Substitutions in an antibody Fv designed against a DUF3718 domain-containing protein

The site on this gammaproteobacterial DUF3718 domain-containing protein posed a problem of mixed chemistry. A short strand offered backbone hydrogen-bonding groups and an acidic side chain, while the surrounding helices and loops interspersed nonpolar surface with polar and charged residues. All structures and effects on binding described here were computed by prediction, not measured.

Target sequence: MKKTLLLASLIAASVTFAPVTKADNISLRICEYVAANDKNRLRSFMKQNKLKIRTLFGSIECNGQNLLVFAASNSALETGEFIIGKVPSKEVAKHIAEIGKYSKHLEEEAKERVK

Starting Fv: VH: EVQLVESGGGLVQPGGSLRLSCAASGFRNPPPWMNWVRQAPGKGLEWVGEIKYESDSYTTHYAESVKGRFTISRDDSKNSLYLQMNSLKTEDTAVYYCARLGRRVVIDLSGRYGMEPWGQGTTVTVSS VL: DIVMTQTPLSLSVTPGQPASISCKSSQSLLKLNIFTFLNWVLQKPGQSPQRLIYEASNRASGVPDRFSGSGSGTDFTLKISRVEAEDVGVYYCMQTLTYLTFGQGTKLEIK

The predicted pose of the binder on its target:
């Protein structure tokens, strides 16, 4: 009984998400591209909208995490490295410990960034 | 699921003190911004103050109506937020909520954040 | 401080009919020409507030699609396409650009 409800819930959630999509939701798109590890789309999207990672970093969270920690928690190594390279080094330094909770690779990149 | 639960409300006389707590659960990372918001009986919502995270040196800001009397603190090892209220006045009578809000847009891809949590509130009555 | 002004302050609606609530801010809530720090929250009778809309137009997870938000800069609107009995409560707009400021609230009642 509960297994059937969970399966039905997944299917219904999938259907309900389709009507919510907005092409002009920049915050949602950024979170999606970071989670998908899609550096090329992220970079192109930022350029098309005249956005810089360093200026928006303080204004957005994905699943309650800043973009650095969010990339690490999704094992998104390419978008994570891109973000590490664009965020000011003293800001990156504040998040190294949290990054390292999820990704040793991105932690090492972050340490190198702040060297 | 992220949850916030306030406690410590009660009846207190004018000039008295009270300490409210907010227990947080379900956060993977300490929230960068936490707030206290209050609602006097029959009135709307009023911001009380904010506290930031360790990365911002736990900086606090307060509404003018409480500045100098209220102090917000947090203990991230206990996932807890506190409101110390001193020199209480009858106009401080309200339900007090803790809330995870701030100067960031929070996108919820996982559904885990749902309706972005507010606590259930704790009632403070300041009366002779 | 950013002042938020809601109209109307009270609204009585027949079930199935639409509802519209306006919110005006004393300053633009737009940051970096892309982020709008306007939220809508609902407080149902006897409950704590819950978020309906963030960034002016995005529904929070689990919020029915009959709720929609629009607007930019200083003028914002919350619409309910078909009011249901469960929609009763007080609706607040809230800005989060500089600290938190709330509108006065709009009480929605069923006729």
């Amino acid at each position: 009984m509960k297994k059937t409800l969970l399966l039905a819930s997944l299917i219904a959630a999938s259907v309900t998400f389709a009507p919510v999509t907005k092409a002009d939701n920049i915050s949602l798109r950024i979170c999606e591209y970071v989670a998908a590890n899609d550096k090329n789309r992220l970079r192109s999207f930022m350029k098309q909208n005249k956005l810089k990672i360093r200026t928006l970093f303080g204004s957005i969270e994905c699943n309650g995490q800043n973009l650095l920690v969010f990339a690490a928690s999704n094992s998104a190594l390419e978008t994570g490295e891109f973000i590490i390279g664009k965020v000011p080094s003293k800001e990156v330094a504040k998040h190294i410990a949290e990054i390292g909770k999820y990704s040793k690779h991105l932690e090492e990149e972050a340490k190198e960034r702040v060297k | 699921e992220v949850q916030l639960v306030e406690s410590g409300g009660g009846l207190v006389q004018p000039g008295g003190s009270l300490r409210l707590s907010c227990a947080a659960s379900g956060f993977r990372n300490p929230p960068p911004w936490m707030n206290w918001v209050r609602q006097a009986p029959g009135k709307g919502l009023e911001w009380v103050g904010e506290i930031k995270y360790e990365s911002d040196s736990y900086t606090t800001h307060y509404a003018e109506s409480v500045k100098g009397r209220f102090t917000i603190s947090r203990d991230d090892s206990k996932n807890s937020l506190y409101l110390q209220m001193n020199s209480l006045k009858t106009e401080d009578t309200a339900v007090y909520y803790c809330a995870r809000l701030g100067r960031r847009v929070v996108i919820d891809l996982s559904g885990r954040y749902g309706m972005e949590p507010w606590g259930q509130g704790t009632t403070v009555t300041v009366s002779s | 401080d950013i002042v938020m002004t809601q109209t109307p302050l009270s609204l009585s609606v027949t079930p199935g009919q639409p509802a519209s609530i306006s919110c005006k801010s004393s300053q633009s809530l737009l940051k970096l020409n892309i982020f709008t720090f306007l939220n809508w929250v609902l407080q149902k009778p006897g409950q704590s507030p819950q978020r309906l809309i963030y960034e002016a137009s995005n529904r929070a997870s689990g919020v029915p699609d009959r709720f929609s938000g629009s607007g930019s800069g200083t003028d914002f609107t919350l619409k309910i396409s078909r009011v249901e009995a469960e929609d009763v409560g007080v609706y607040y707009c809230m800005q989060t650009l500089t600290y938190l400021t709330f509108g006065q609230g709009t009480k929605l009642e069923i006729k």

Numbering is sequential along each chain rather than by an antibody scheme. Each step was made on, and compared with, the current lead, initially the starting Fv.

Step 1. Light-chain I34V left computed binding essentially unchanged, and the lead was kept. Valine at this CDR-L1 position lay against target I26 and L51 as isoleucine had, suggesting that the extra carbon was not needed to reach that nonpolar patch. Light-chain E55 gained a hydrogen bond to target N25, without net benefit.

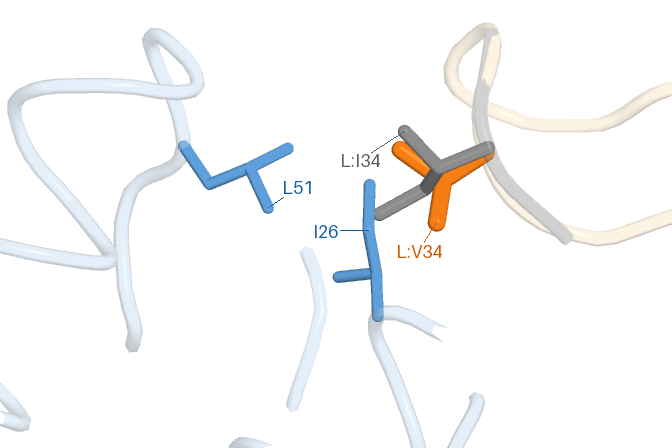
Light-chain I34V beside target I26 and L51, with the old side chain in gray, the new one in orange and target residues in blue. Each close-up shows one of several predicted models, with close polar atoms joined by dashes; the text follows the consensus of the predictions, so the two can differ.

Step 2. Heavy-chain V105I + light-chain I34V scored level with the current lead and was not adopted. Heavy-chain residue 105, in CDR-H3, kept its backbone hydrogen bonds to the main chain of target S59 and E61. The light-chain valine again met target I26 and L51, and light-chain N58 came to rest against target N25.

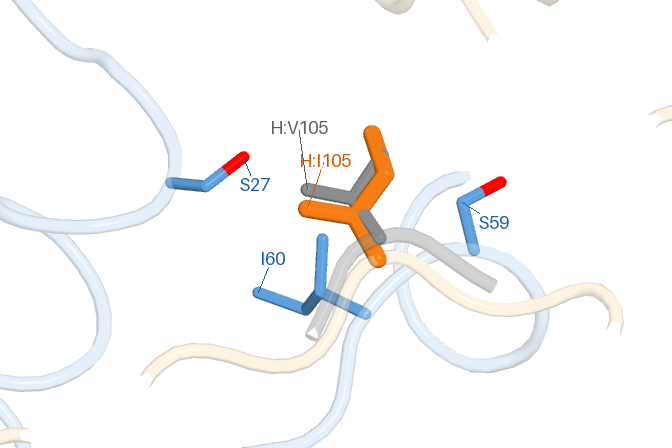
Heavy-chain V105I with target S27, S59 and I60.

Step 3. Heavy-chain N29F was disfavored by the calculation. The CDR-H1 asparagine had hydrogen-bonded to target Q65, E98 and Y102, whereas phenylalanine only leaned on Q65 and Y102. The salt bridge between heavy-chain D56 and target K94 also disappeared. An aromatic ring apparently could not replace an amide that both donates and accepts hydrogen bonds.

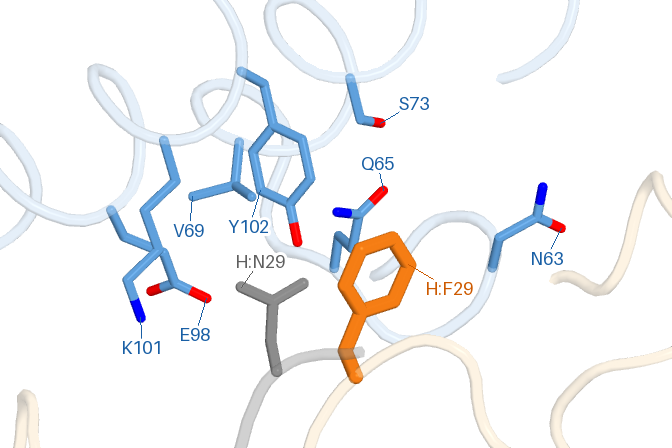
Heavy-chain N29F among target residues including Q65, E98 and Y102.

Step 4. With heavy-chain V105I alone, computed binding went up, and this variant became the current lead. Backbone pairing with target S59 and E61 persisted, while heavy-chain S55 lost its packing against target K94. Both valine and isoleucine are β-branched and suit an extended backbone, but the contacts explained neither the gain nor its absence in step 2.

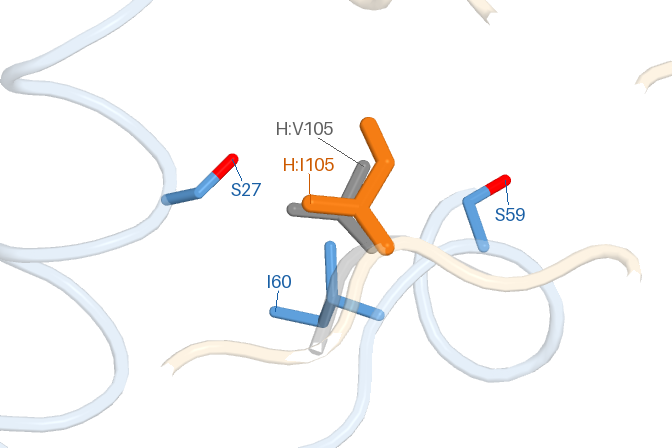
Heavy-chain V105I near target S27, S59 and I60.

Step 5. Heavy-chain R100H + light-chain F35R scored far below the current lead. In CDR-H3, R100 had formed a salt bridge with target E61 and a hydrogen bond to the backbone of target G64. In CDR-L1, F35 had covered target I26, L56, S59 and I60. The variant could not be placed reliably on the target, so its contacts were unknown. Loss of the ion pair and a new charge against largely nonpolar surface were both plausible causes, but could not be separated.

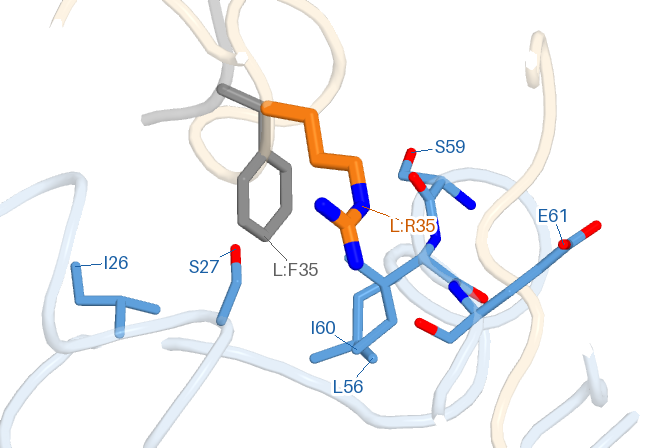
Light-chain F35R, laid onto the earlier design's pose, with target I26, L56, S59 and I60.

Step 6. Computed binding went down with heavy-chain L109I+S110K. At CDR-H3 position 109, isoleucine kept the backbone hydrogen bond to target N63 but packed against target C31 and F70 instead of C31 and E32. Heavy-chain S110 had also bonded to N63 through its backbone, whereas lysine found no stable partner. Heavy-chain N29 no longer packed against target Y102. Either substitution may have disturbed the fit of the loop.

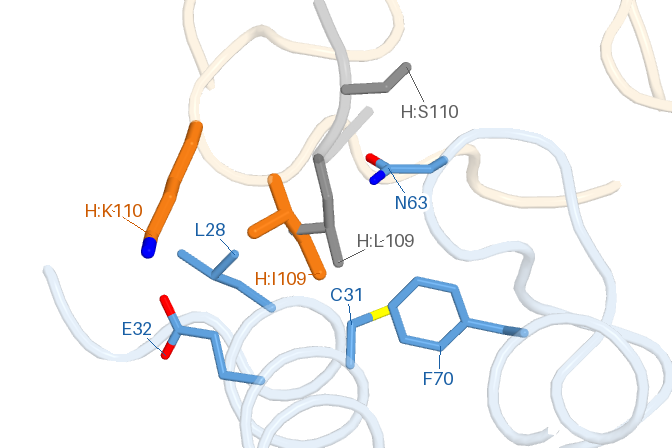
Heavy-chain L109I+S110K, with the old binder laid onto the new pose, near target C31, E32, N63 and F70.

Step 7. The calculation disfavored light-chain E55D. This CDR-L2 glutamate had only grazed target S27, and the shorter aspartate made similarly marginal contact with target A23 and D24. Heavy-chain S55 regained packing against target K94, but heavy-chain N29 lost its packing against target Y102, and heavy-chain R100 its hydrogen bond to target G64. These indirect losses, or the nearness of acidic D24, may have been responsible.

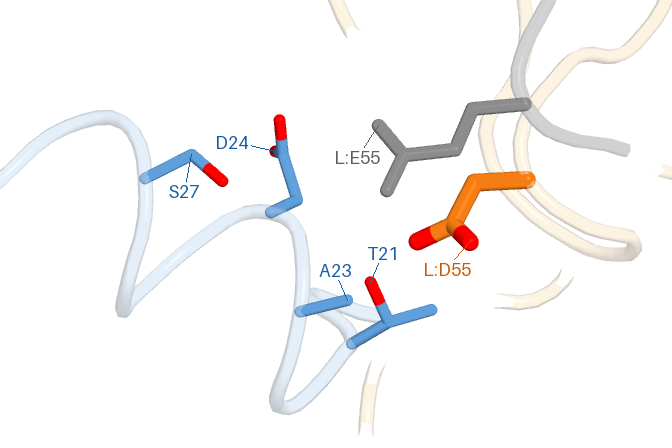
Light-chain E55D with target T21, A23, D24 and S27.

Step 8. Heavy-chain L109I + light-chain N58D scored below the current lead. Isoleucine again exchanged target E32 for F70. As in step 6, heavy-chain residue 110 lost its backbone bond to target N63, although it remained serine, and heavy-chain N29 lost packing against target Y102. In CDR-L2, an asparagine that had brushed target D24 became a carboxylate pressed against it. Charge repulsion and β-branching at position 109 could each have contributed.

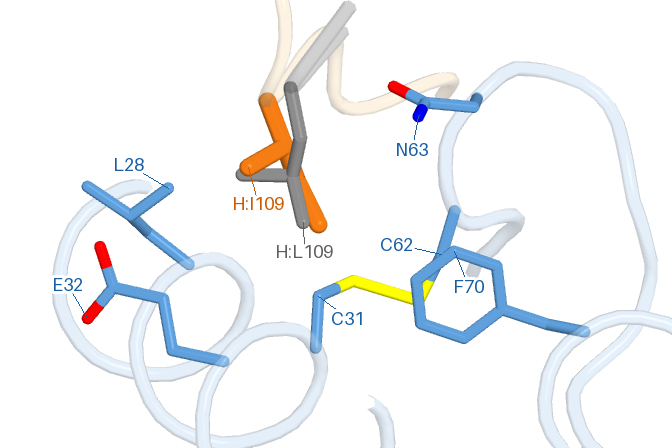
Heavy-chain L109I beside target C31, E32, N63 and F70.

Step 9. Heavy-chain L109Y lowered computed binding. Tyrosine retained the contacts of leucine with target C31, E32 and N63 and also reached A35 and F70, while heavy-chain N29 lost packing against target Q65. The wider contact therefore brought no advantage, perhaps because the rigid ring fitted less comfortably than leucine.

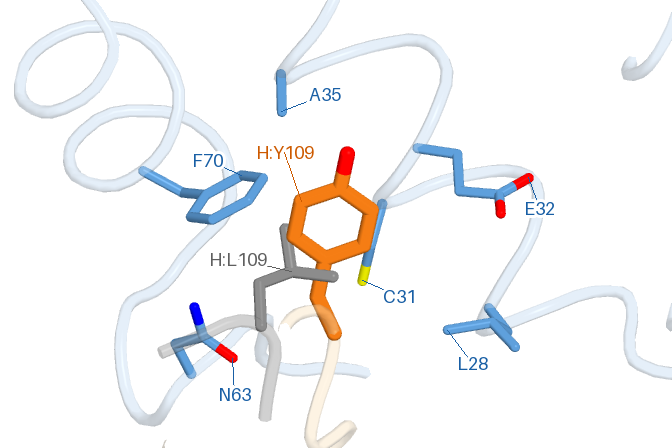
Heavy-chain L109Y, with the old binder laid onto the new pose, near target C31, E32, A35 and F70.

Step 10. Heavy-chain I107T was disfavored by the calculation. The CDR-H3 isoleucine had rested on target S27, L28 and C31 while pairing with the backbone of target E61 and N63. Threonine preserved most of this but hydrogen-bonded to S27 instead, and heavy-chain L109 gained contact with target F70. The new bond probably did not repay the lost nonpolar surface and the cost of desolvating a hydroxyl.

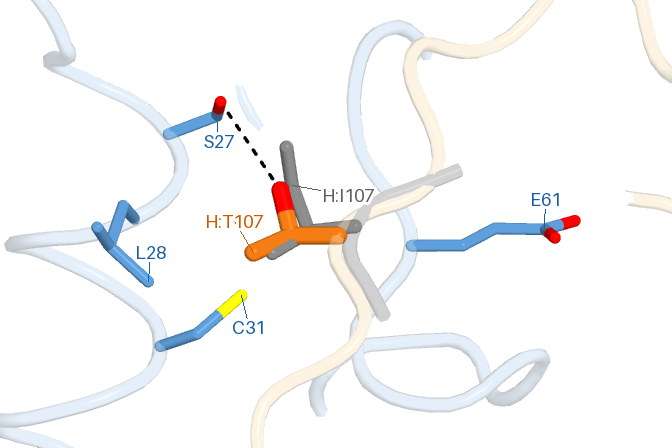
Heavy-chain I107T with target S27, L28, C31 and E61.

Step 11. Heavy-chain S55A scored above the current lead and was carried forward with V105I. Serine and alanine at this CDR-H2 position both only skimmed target K94 and H95. The packing of heavy-chain N29 moved from target Y102 to E98, and heavy-chain L109 lost contact with target E32. Shedding a hydroxyl with no target partner may have helped, although the contacts offered no clear reason.

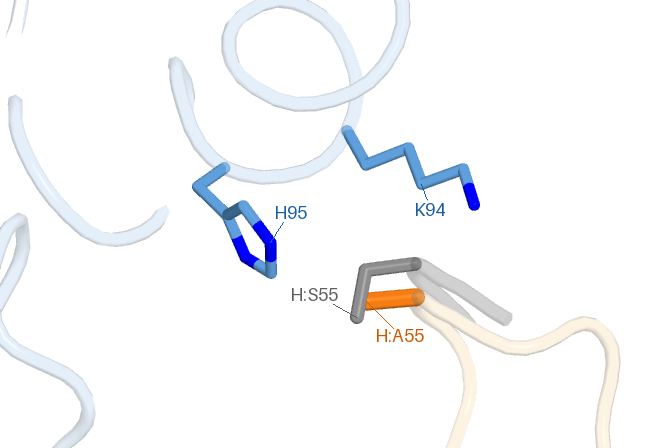
Heavy-chain S55A beside target K94 and H95.

Step 12. Light-chain L32A+I34V raised computed binding, and both substitutions entered the current lead. Alanine largely gave up the contact of leucine with target T55, while valine still met target I26 and L51. Light-chain F35 and F37 gained packing against target S27 and S59, respectively, and heavy-chain N29 lost packing against target Q65. A less bulky CDR-L1 may have let its aromatic residues settle closer. I34V had been neutral in step 1, but L32A was not tested alone.

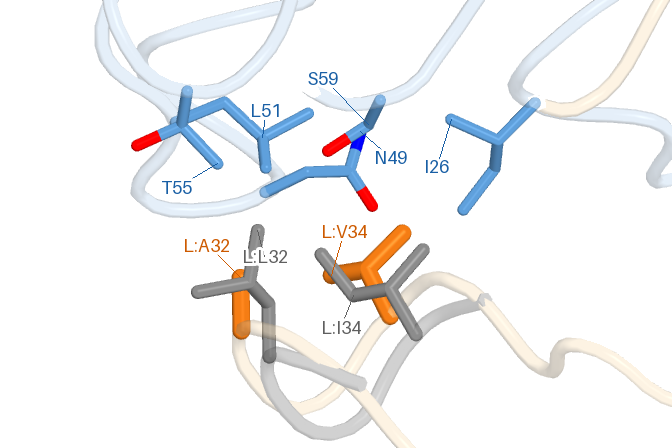
Light-chain L32A+I34V with target I26, L51, T55 and S59.

Step 13. Computed binding fell sharply with heavy-chain R100F+V106T, both in CDR-H3. Phenylalanine made no persistent contact, forfeiting the salt bridge to target E61 and the hydrogen bond to target G64. Valine had packed against E61, whereas threonine only grazed E61 and G64. The Fv shifted on the target, rearranging contacts around target F57, G58, Q65 and H95. Together with step 5, this implicated the arginine, although neither step isolated it.

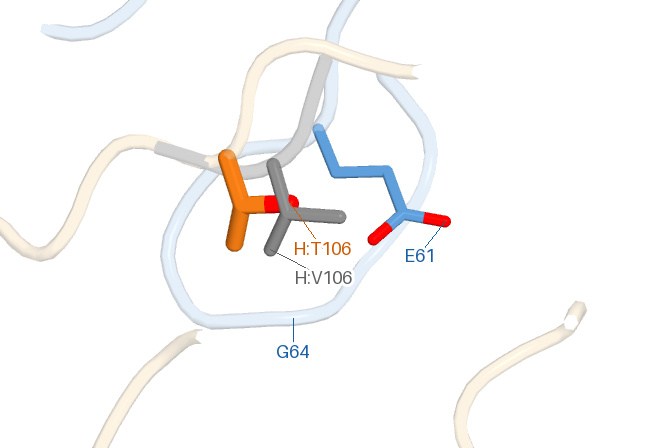
Heavy-chain V106T near target E61 and G64.

Step 14. Heavy-chain I107V + light-chain A32R made no appreciable difference to computed binding, so the current lead stood. Valine maintained the packing against target S27, L28 and C31 and the backbone pairing with E61 and N63, while arginine restored contact with target T55. Since valine resembles threonine in size, polarity seemed the likelier problem in step 10, unless the two substitutions here offset each other.

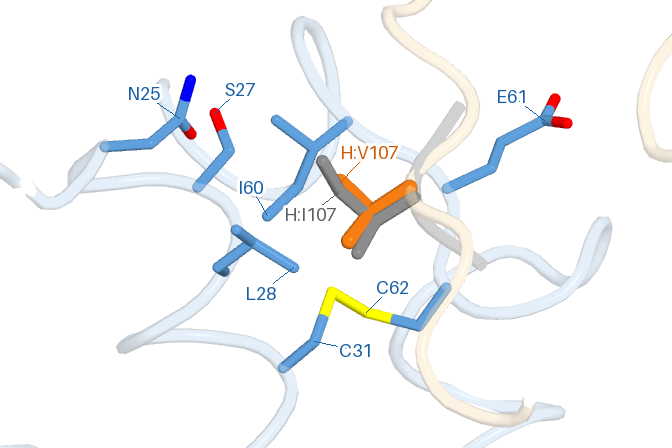
Heavy-chain I107V among target residues including S27, L28, C31 and E61.

The best design was that of step 12, carrying heavy-chain S55A+V105I and light-chain L32A+I34V. It scored far above the starting Fv, and its interface was predicted with confidence.

Final Fv: VH: EVQLVESGGGLVQPGGSLRLSCAASGFRNPPPWMNWVRQAPGKGLEWVGEIKYEADSYTTHYAESVKGRFTISRDDSKNSLYLQMNSLKTEDTAVYYCARLGRRIVIDLSGRYGMEPWGQGTTVTVSS VL: DIVMTQTPLSLSVTPGQPASISCKSSQSLLKANVFTFLNWVLQKPGQSPQRLIYEASNRASGVPDRFSGSGSGTDFTLKISRVEAEDVGVYYCMQTLTYLTFGQGTKLEIK

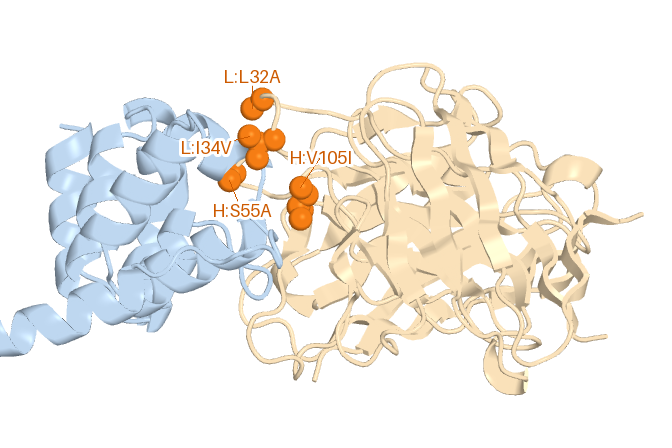
The final complex, with the target in pale blue, the binder in pale orange and side chains that differ from the start as orange spheres.

Overall, the predictions favored a CDR-H3 that paired with the target backbone at S59, E61 and N63. In the heavy chain, this meant isoleucine at 105, an aliphatic side chain at 107 and leucine at 109, with R100 and R104 facing target E61. Further out, the favored design kept heavy-chain N29 for hydrogen bonding to target Q65, E98 and Y102, and placed a small heavy-chain A55 beside the salt bridge from heavy-chain D56 to target K94. In the light chain, the predictions favored compact residues at 32 and 34 together, with F35 on the nonpolar patch around target L51, L56 and I60.

The calculation disfavored the aromatic replacements at heavy-chain 29 and 109, a hydroxyl at heavy-chain 107 and a shorter acid at light-chain 55. Both combinations containing heavy-chain L109I also scored lower, including the one that set an acid against target D24. The largest predicted losses came from the combinations that removed heavy-chain R100.